Side-chain replacements in a minibinder against a DUF5675 family protein

The target is a DUF5675 family protein from Flavobacteriaceae, possibly a single domain of it: MKKNCPEVRMHRYNQDRNQTLSSAVIINPIRQLVYSSVMLERGWRNNENRVSCLPIGIYPLVLEYSPAFKMDLWEIKESGHRSECKFHAANFWKQLNGCVAPGRRPRDLDNDGYLDVTDSKKTLADFHKALSGYTEAVLVITGEPGIN

The starting design is a helical minibinder of 66 residues: MSRYEKIVEKFLKKFEELLKSQDFNEFKDFYKRLRKLLKEFKDDKEAKADLIYIIPTTEEILELSS

A model of the two together, with the target as the first chain:
């Protein structure tokens, strides 16, 4: 069955105790690749709310207004007990409370031994532009790179 | 500034251009060059980190084109 929604695919390729990095693309409904970036998440903490990255799997994405950020953000739905998991700008892993931050380059920006990402605000803008015209999408998270 | 910064930027710019063109043969050539380059970085972890992430994406693009 065809979905007339874009697809965000995140492939996790690097993970340690505090951070997770994915290669991400967006595929539009006519099967064109229209976006690529790195995505930053927290490390795996047994799917605990606000401190863990999400399990691998398939999730609905919905564009919803965020009062905390005062803008529309793509929220990850059907995440079980998890709350308010969304894509938002953040360059540092510790600024993510179960959310996902798009970015351009992995870097240990604060020398804490864990990789962060650069240029998250601009990359988020590119993410939103690639999904322009849609209010629903599908997120596919894959990859089990092992803990460093 | 990293000694690999210029070539990393060149590869990332080329990758972005290839996403727009969607030319399968160019992606195949790019993939071969990218893998060769990553092996030549030796122990430069920062340069590897800058480019390694596009490997799964490039493989996925090649798979979707088949």
């Amino acid at each position: 069955m065809k979905k007339n929604c874009p697809e965000v695919r995140m492939h996790r390729y690097n993970q340690d105790r505090n951070q997770t990095l994915s290669s991400a693309v967006i595929i539009n409904p006519i099967r064109q690749l229209v976006y690529s970036s790195v995505m930053l998440e927290r490390g795996w903490r047994n799917n605990e709310n606000r401190v863990s990255c999400l399990p691998i799997g398939i999730y609905p994405l919905v564009l919803e207004y965020s009062p905390a950020f005062k803008m529309d953000l793509w929220e990850i739905k059907e995440s079980g007990h998890r709350s308010e998991c969304k894509f938002h700008a953040a360059n540092f892993w510790k600024q993510l409370n179960g959310c996902v931050a798009p970015g351009r380059r992995p870097r240990d920006l604060d020398n804490d031994g864990y990789l962060d990402v650069t240029d998250s605000k601009k990359t988020l803008a590119d993410f939103h532009k690639a999904l322009s015209g849609y209010t629903e999408a599908v997120l596919v998270i894959t990859g089990e790179p092992g803990i460093n | 500034m990293s000694r690999y910064e210029k070539i990393v930027e060149k590869f990332l710019k080329k990758f972005e251009e290839l996403l727009k063109s969607q030319d399968f043969n160019e992606f195949k050539d790019f993939y071969k060059r990218l893998r060769k380059l990553l092996k030549e970085f030796k122990d430069d972890k920062e340069a590897k980190a800058d480019l390694i992430y596009i490997i799964p994406t490039t493989e996925e693009i090649l798979e979707l084109s088949s």

The site lies mostly on the target's strands, which present nonpolar A24, V25, I27, V38 and P106, the rings of H11 and Y13, small polar S23 and S36, and basic R9, R104 and R105. Target loops add R31, L33 and L115. All structures and binding effects here are computed and still await experimental testing.

The first variant carries I61T, in the binder's third helix. The starting design has no reliable docking pose, so I61 has no assignable partners. In silico the two perform about equally. The smaller, more polar threonine leaves the pose unresolved, and the starting design remains the current lead.

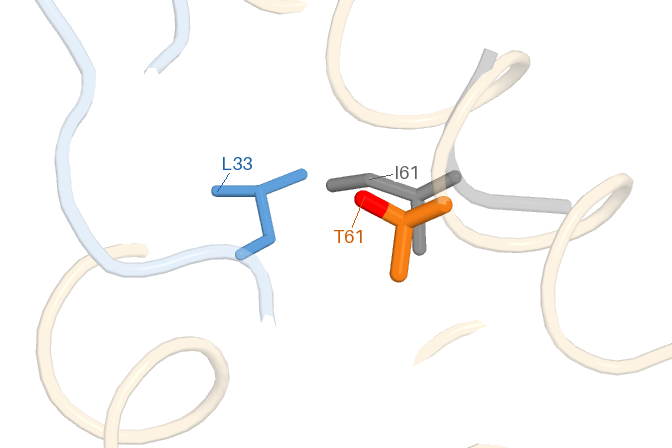
I61T near target L33, with the old side chain in gray, the new one in orange and target residues in blue. In every panel, a dashed line is a polar contact in that particular model; only those that persist from model to model count as bonds in the text.

L19I moves the branch point of a first-helix leucine whose contacts are likewise unknown. The prediction hardly changes. Docking stays uncertain, and leucine is retained.

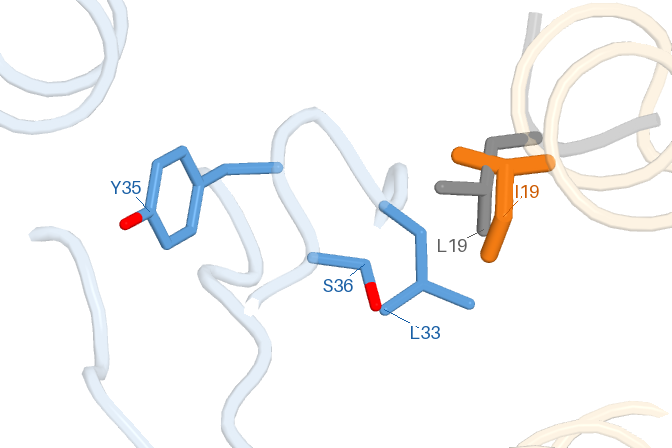
L19I with target L33, Y35 and S36.

E9T removes a negative charge from the same helix, again with no defined partner. This variant also ties with the current lead and is set aside, still without a settled pose.

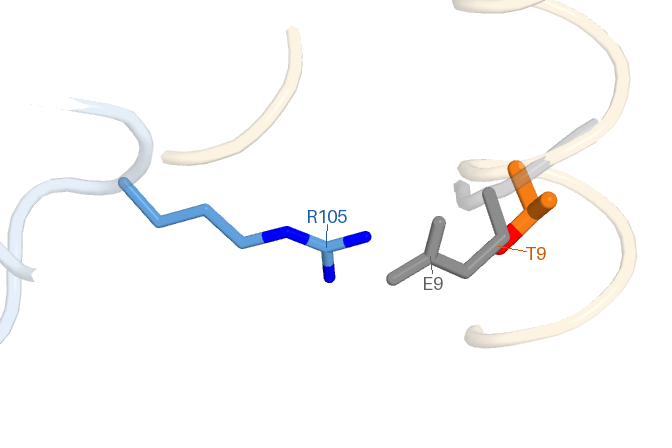
E9T beside target R105.

Y53K trades a third-helix aromatic ring, as yet unplaced on the target, for a flexible cation. It underperforms in silico. Neither design docks convincingly, so any role for the lost ring or the added charge is conjecture.

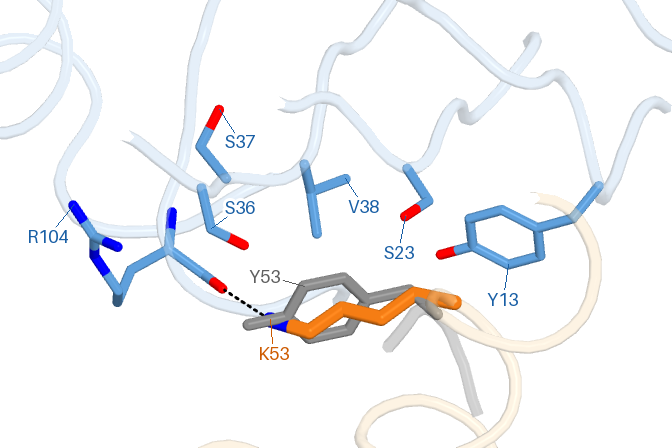
Y53K among target Y13, S23, S36, S37, V38 and R104.

E5N puts a shorter, neutral amide in place of a first-helix glutamate with no established contacts. The computed result is essentially level, the pose is still undefined, and the replacement is dropped.

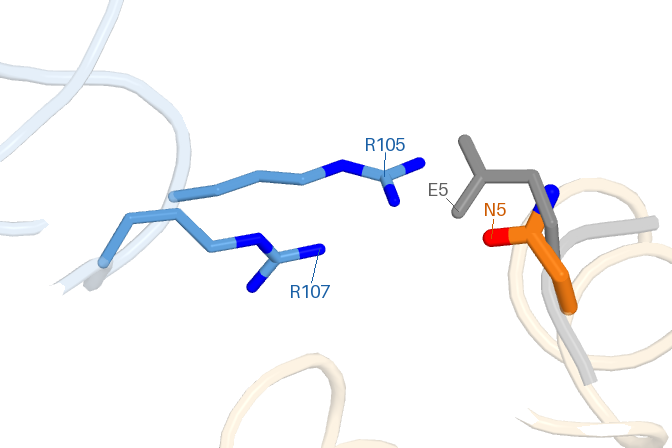
E5N with target R105 and R107.

E60V exchanges a third-helix glutamate, also without known partners, for a small hydrophobic residue. The variant outperforms the starting design in silico by a wide margin and becomes the current lead. A defined pose emerges, with V60 grazing target R9, V25, I27 and L33. Despite the arginine, this patch is mostly nonpolar, and valine probably fits where a carboxylate would be costly to strip of water.

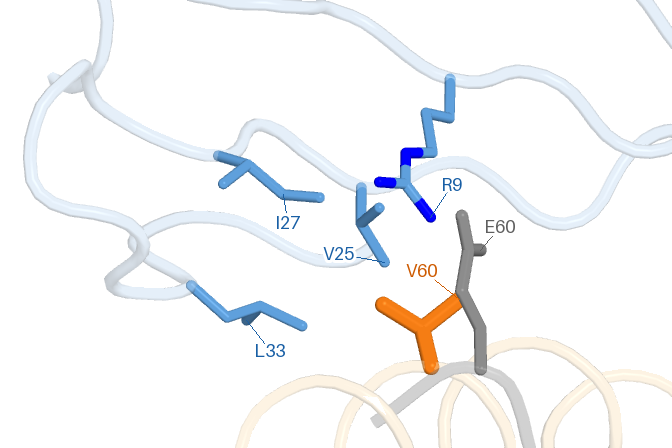
E60V facing target R9, V25, I27 and L33.

On that background, E5D shortens an acidic side chain that has no persistent contact with the target. It outperforms the current lead in silico and is carried forward. D5 finds no lasting partner either, but binder D50 gains a salt bridge to target R107. The benefit may be indirect, since the contacts at position 5 do not explain it.

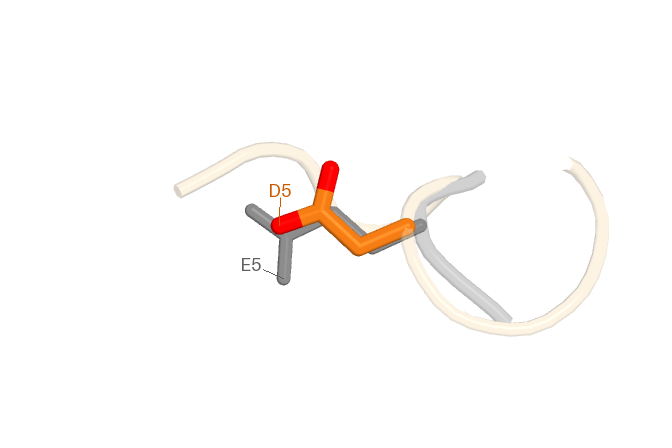
E5D, with no target residue near enough to draw.

K45R keeps the positive charge at a third-helix position that does not steadily engage the target. In silico, it underperforms. The arginine stays unengaged and binder T57 gains a hydrogen bond to target S23, neither of which accounts for the decline.

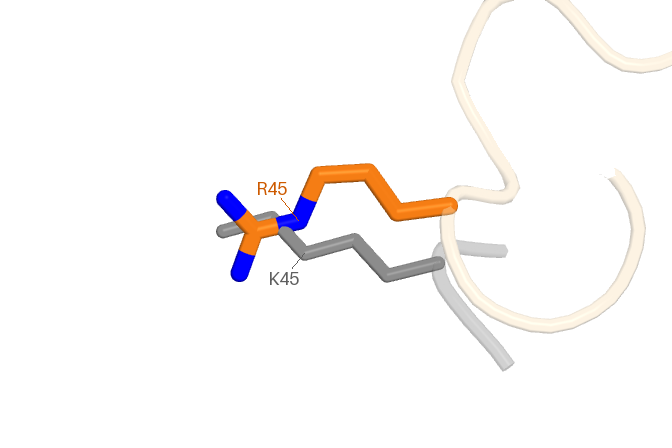
K45R, with no target residue in drawing range.

Q22K replaces a binder loop glutamine that hydrogen-bonds to the backbone of target L33. The lysine version underperforms in silico. K22 only brushes L33, and although binder L64 now packs against that leucine, this apparently fails to repay the lost hydrogen bond.

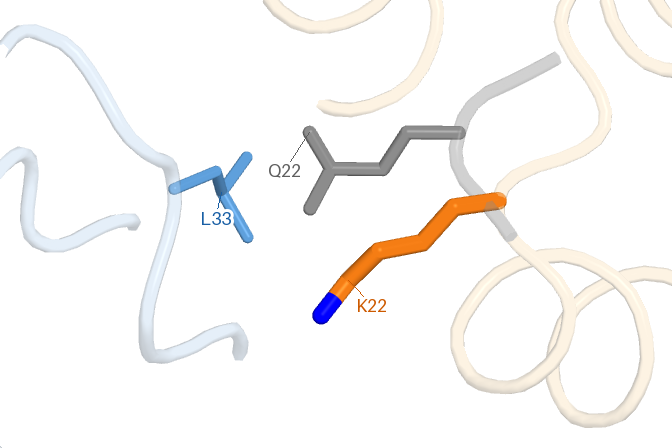
Q22K next to target L33.

L64S puts a small hydroxyl side chain where a third-helix leucine rests on target I27. This variant underperforms severely in silico and can no longer be placed reliably. Hydrophobic cover over I27 seems to help hold the binder in position, and serine is too short and polar to supply it.

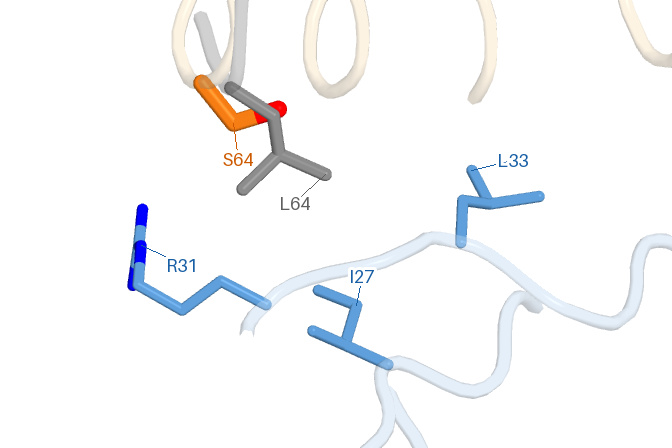
L64S, with the variant laid onto the earlier design's pose, near target I27, R31 and L33.

L12T alters a first-helix leucine in glancing contact with target R105. It underperforms the current lead heavily in silico. T12 actually packs against R105, so lost contact is no explanation. Threonine is β-branched and less hydrophobic, and it may weaken the helix or the binder's own core.

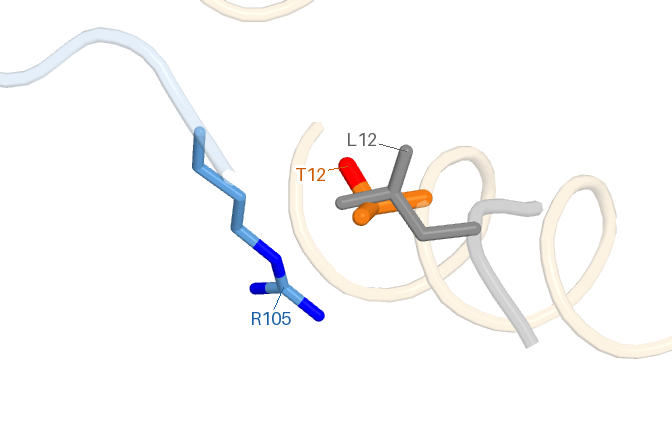
L12T alongside target R105.

Y53L replaces a ring that now lies against target Y13, V38 and P106, while its backbone hydrogen-bonds to target S23. In silico the variant underperforms by a large margin. Leucine keeps all those partners, binder T57 gains a hydrogen bond to target S36, and binder L64 meets target R31. The list of contacts therefore misses the cause. Since lysine also fared worse, the broad, flat ring itself is probably what suits this surface.

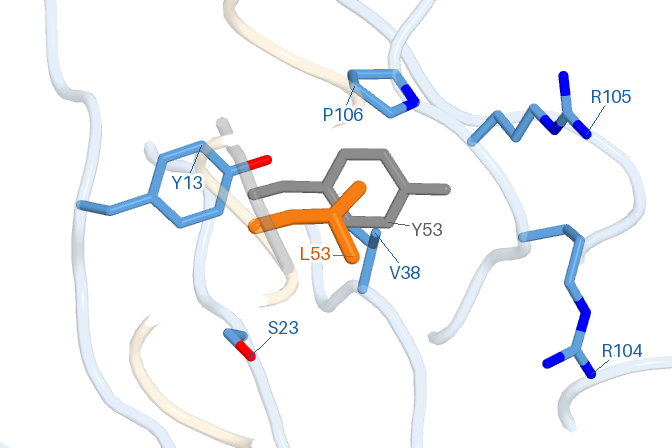
Y53L among target Y13, S23, V38, R104, R105 and P106.

F24Y adds a hydroxyl to a second-helix ring with no stable target contact. It outperforms in silico and joins E5D/E60V in the current lead. Y24 makes no stable contact either, while binder L19 loosens against target S36 and the bridge from binder D50 to target R107 disappears. That bridge is evidently dispensable. The gain might arise within the binder's fold, but the interface does not explain it.

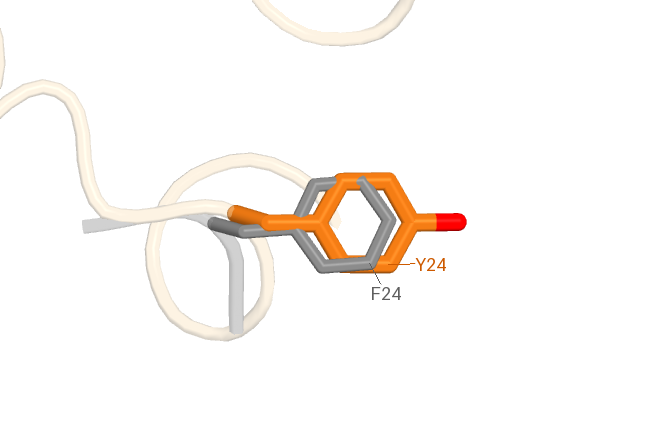
F24Y, with no target residue close enough to show.

L19I is now made in a docked design, where the leucine just reaches target S36. Here it underperforms sharply in silico. I19 settles against target L33, and its β-branch may disturb how the first helix sits. The earlier tie perhaps reflects a design with no settled pose to lose.

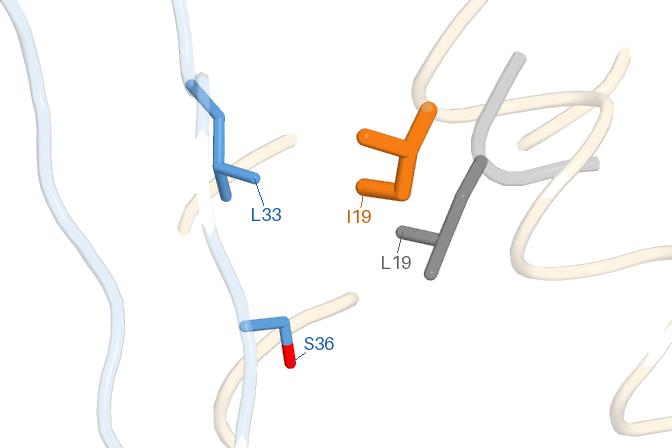
L19I near target L33 and S36.

K45R also returns, with the lysine still lacking a regular partner on the target. This time the computed outcome is about even, and lysine stays. R45 again makes no lasting contact, and it offers no advantage in either background.

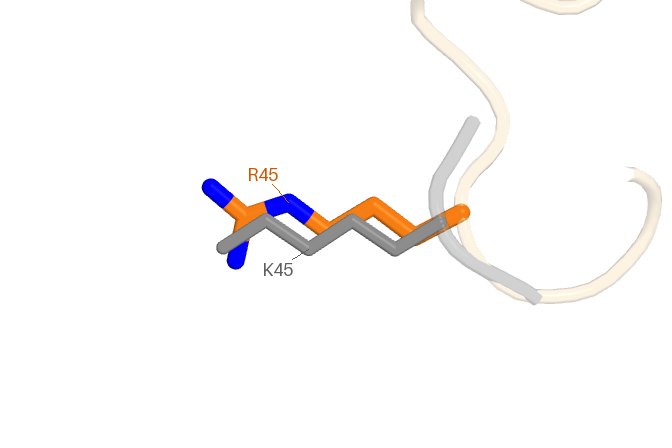
K45R, with no target residue near enough to appear.

T57V swaps a hydroxyl for a methyl on a third-helix threonine lying against target V25. The variant underperforms in silico. Valine keeps that packing, which points to the missing hydroxyl. T57 hydrogen-bonds to target S23 or S36 in some other variants, so a partly polar residue may suit this border between valine and serines.

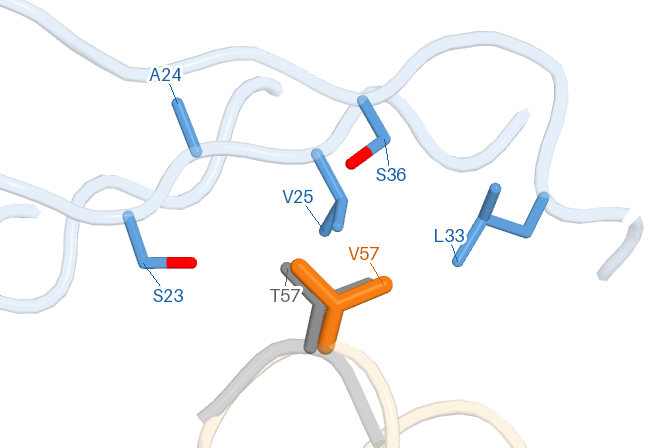
T57V with target S23, A24, V25, L33 and S36.

V60A trims the valine that lightly contacts target R9, V25, I27 and L33. In silico, alanine greatly underperforms. It skims only L33, and a new hydrogen bond from binder T57 to target S36 does not rescue it. With both glutamate and alanine faring poorly, the position appears to need nonpolar character and enough bulk to span the patch.

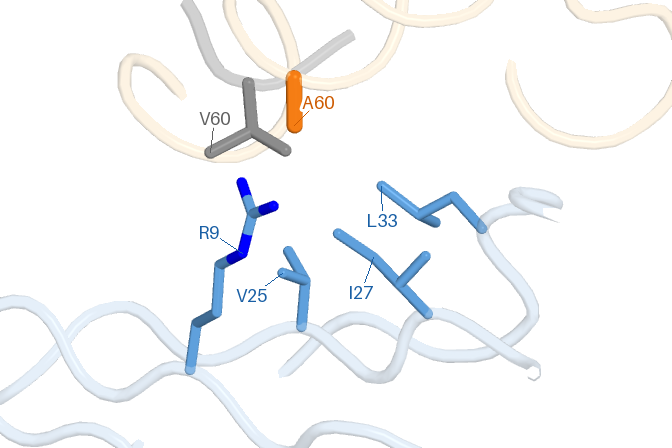
V60A facing target R9, V25, I27 and L33.

F15Q substitutes an amide for a first-helix ring that makes slight contact with target S36. The result strongly underperforms the current lead in silico. Yet Q15 hydrogen-bonds to S36, binder D5 forms salt bridges to target R105 and R107, and binder V8 packs against R105. The phenylalanine may support the helical bundle in a way these added contacts cannot replace.

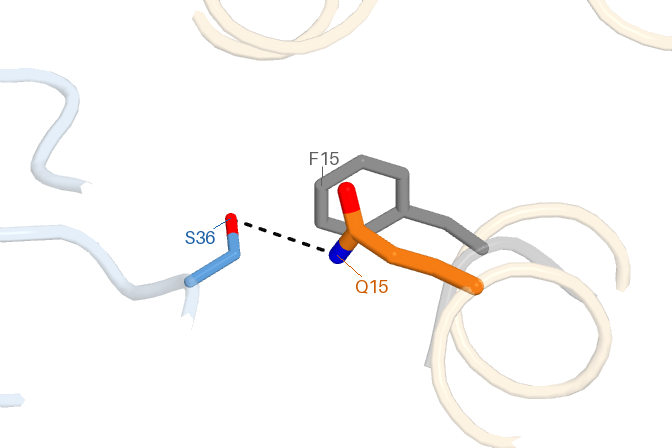
F15Q beside target S36, with the old binder laid onto the new pose.

The best design overall is E5D/F24Y/E60V, which far outperforms the start in silico and has a confidently predicted interface: MSRYDKIVEKFLKKFEELLKSQDYNEFKDFYKRLRKLLKEFKDDKEAKADLIYIIPTTEVILELSS

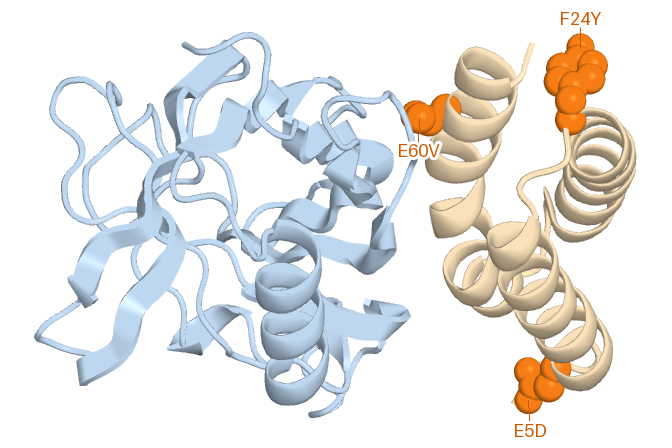
The final complex, with the target in pale blue, the binder in pale orange and the E5D/F24Y/E60V side chains as orange spheres.

The predictions favor a binder that lays its third helix across the target's strands. That helix does best with aromatic Y53 against target Y13, V38, R105 and P106, hydroxyl-bearing T57 on target V25, a valine-sized hydrophobe at 60, and L64 on target I27. Binder I52, P56 and I61 add packing on target Y13, H11/S23 and L33 respectively. Binder E63 and E9 form salt bridges to target R9 and R105, though none of these five positions was varied in a docked design.

Outside that helix, the predictions favor a glutamine at binder position 22 to bond with the backbone of target L33, together with hydrophobic L12, F15 and L19 in the first helix. Binder D5 and Y24 help without steady target contact. The changes to avoid are a glutamate or alanine at 60, a small polar residue at 64, loss of the ring at 53 or 15, loss of the hydroxyl at 57, and β-branching at 12 or 19. Extra contacts alone are a poor guide to predicted binding here, since several variants gain them and still underperform.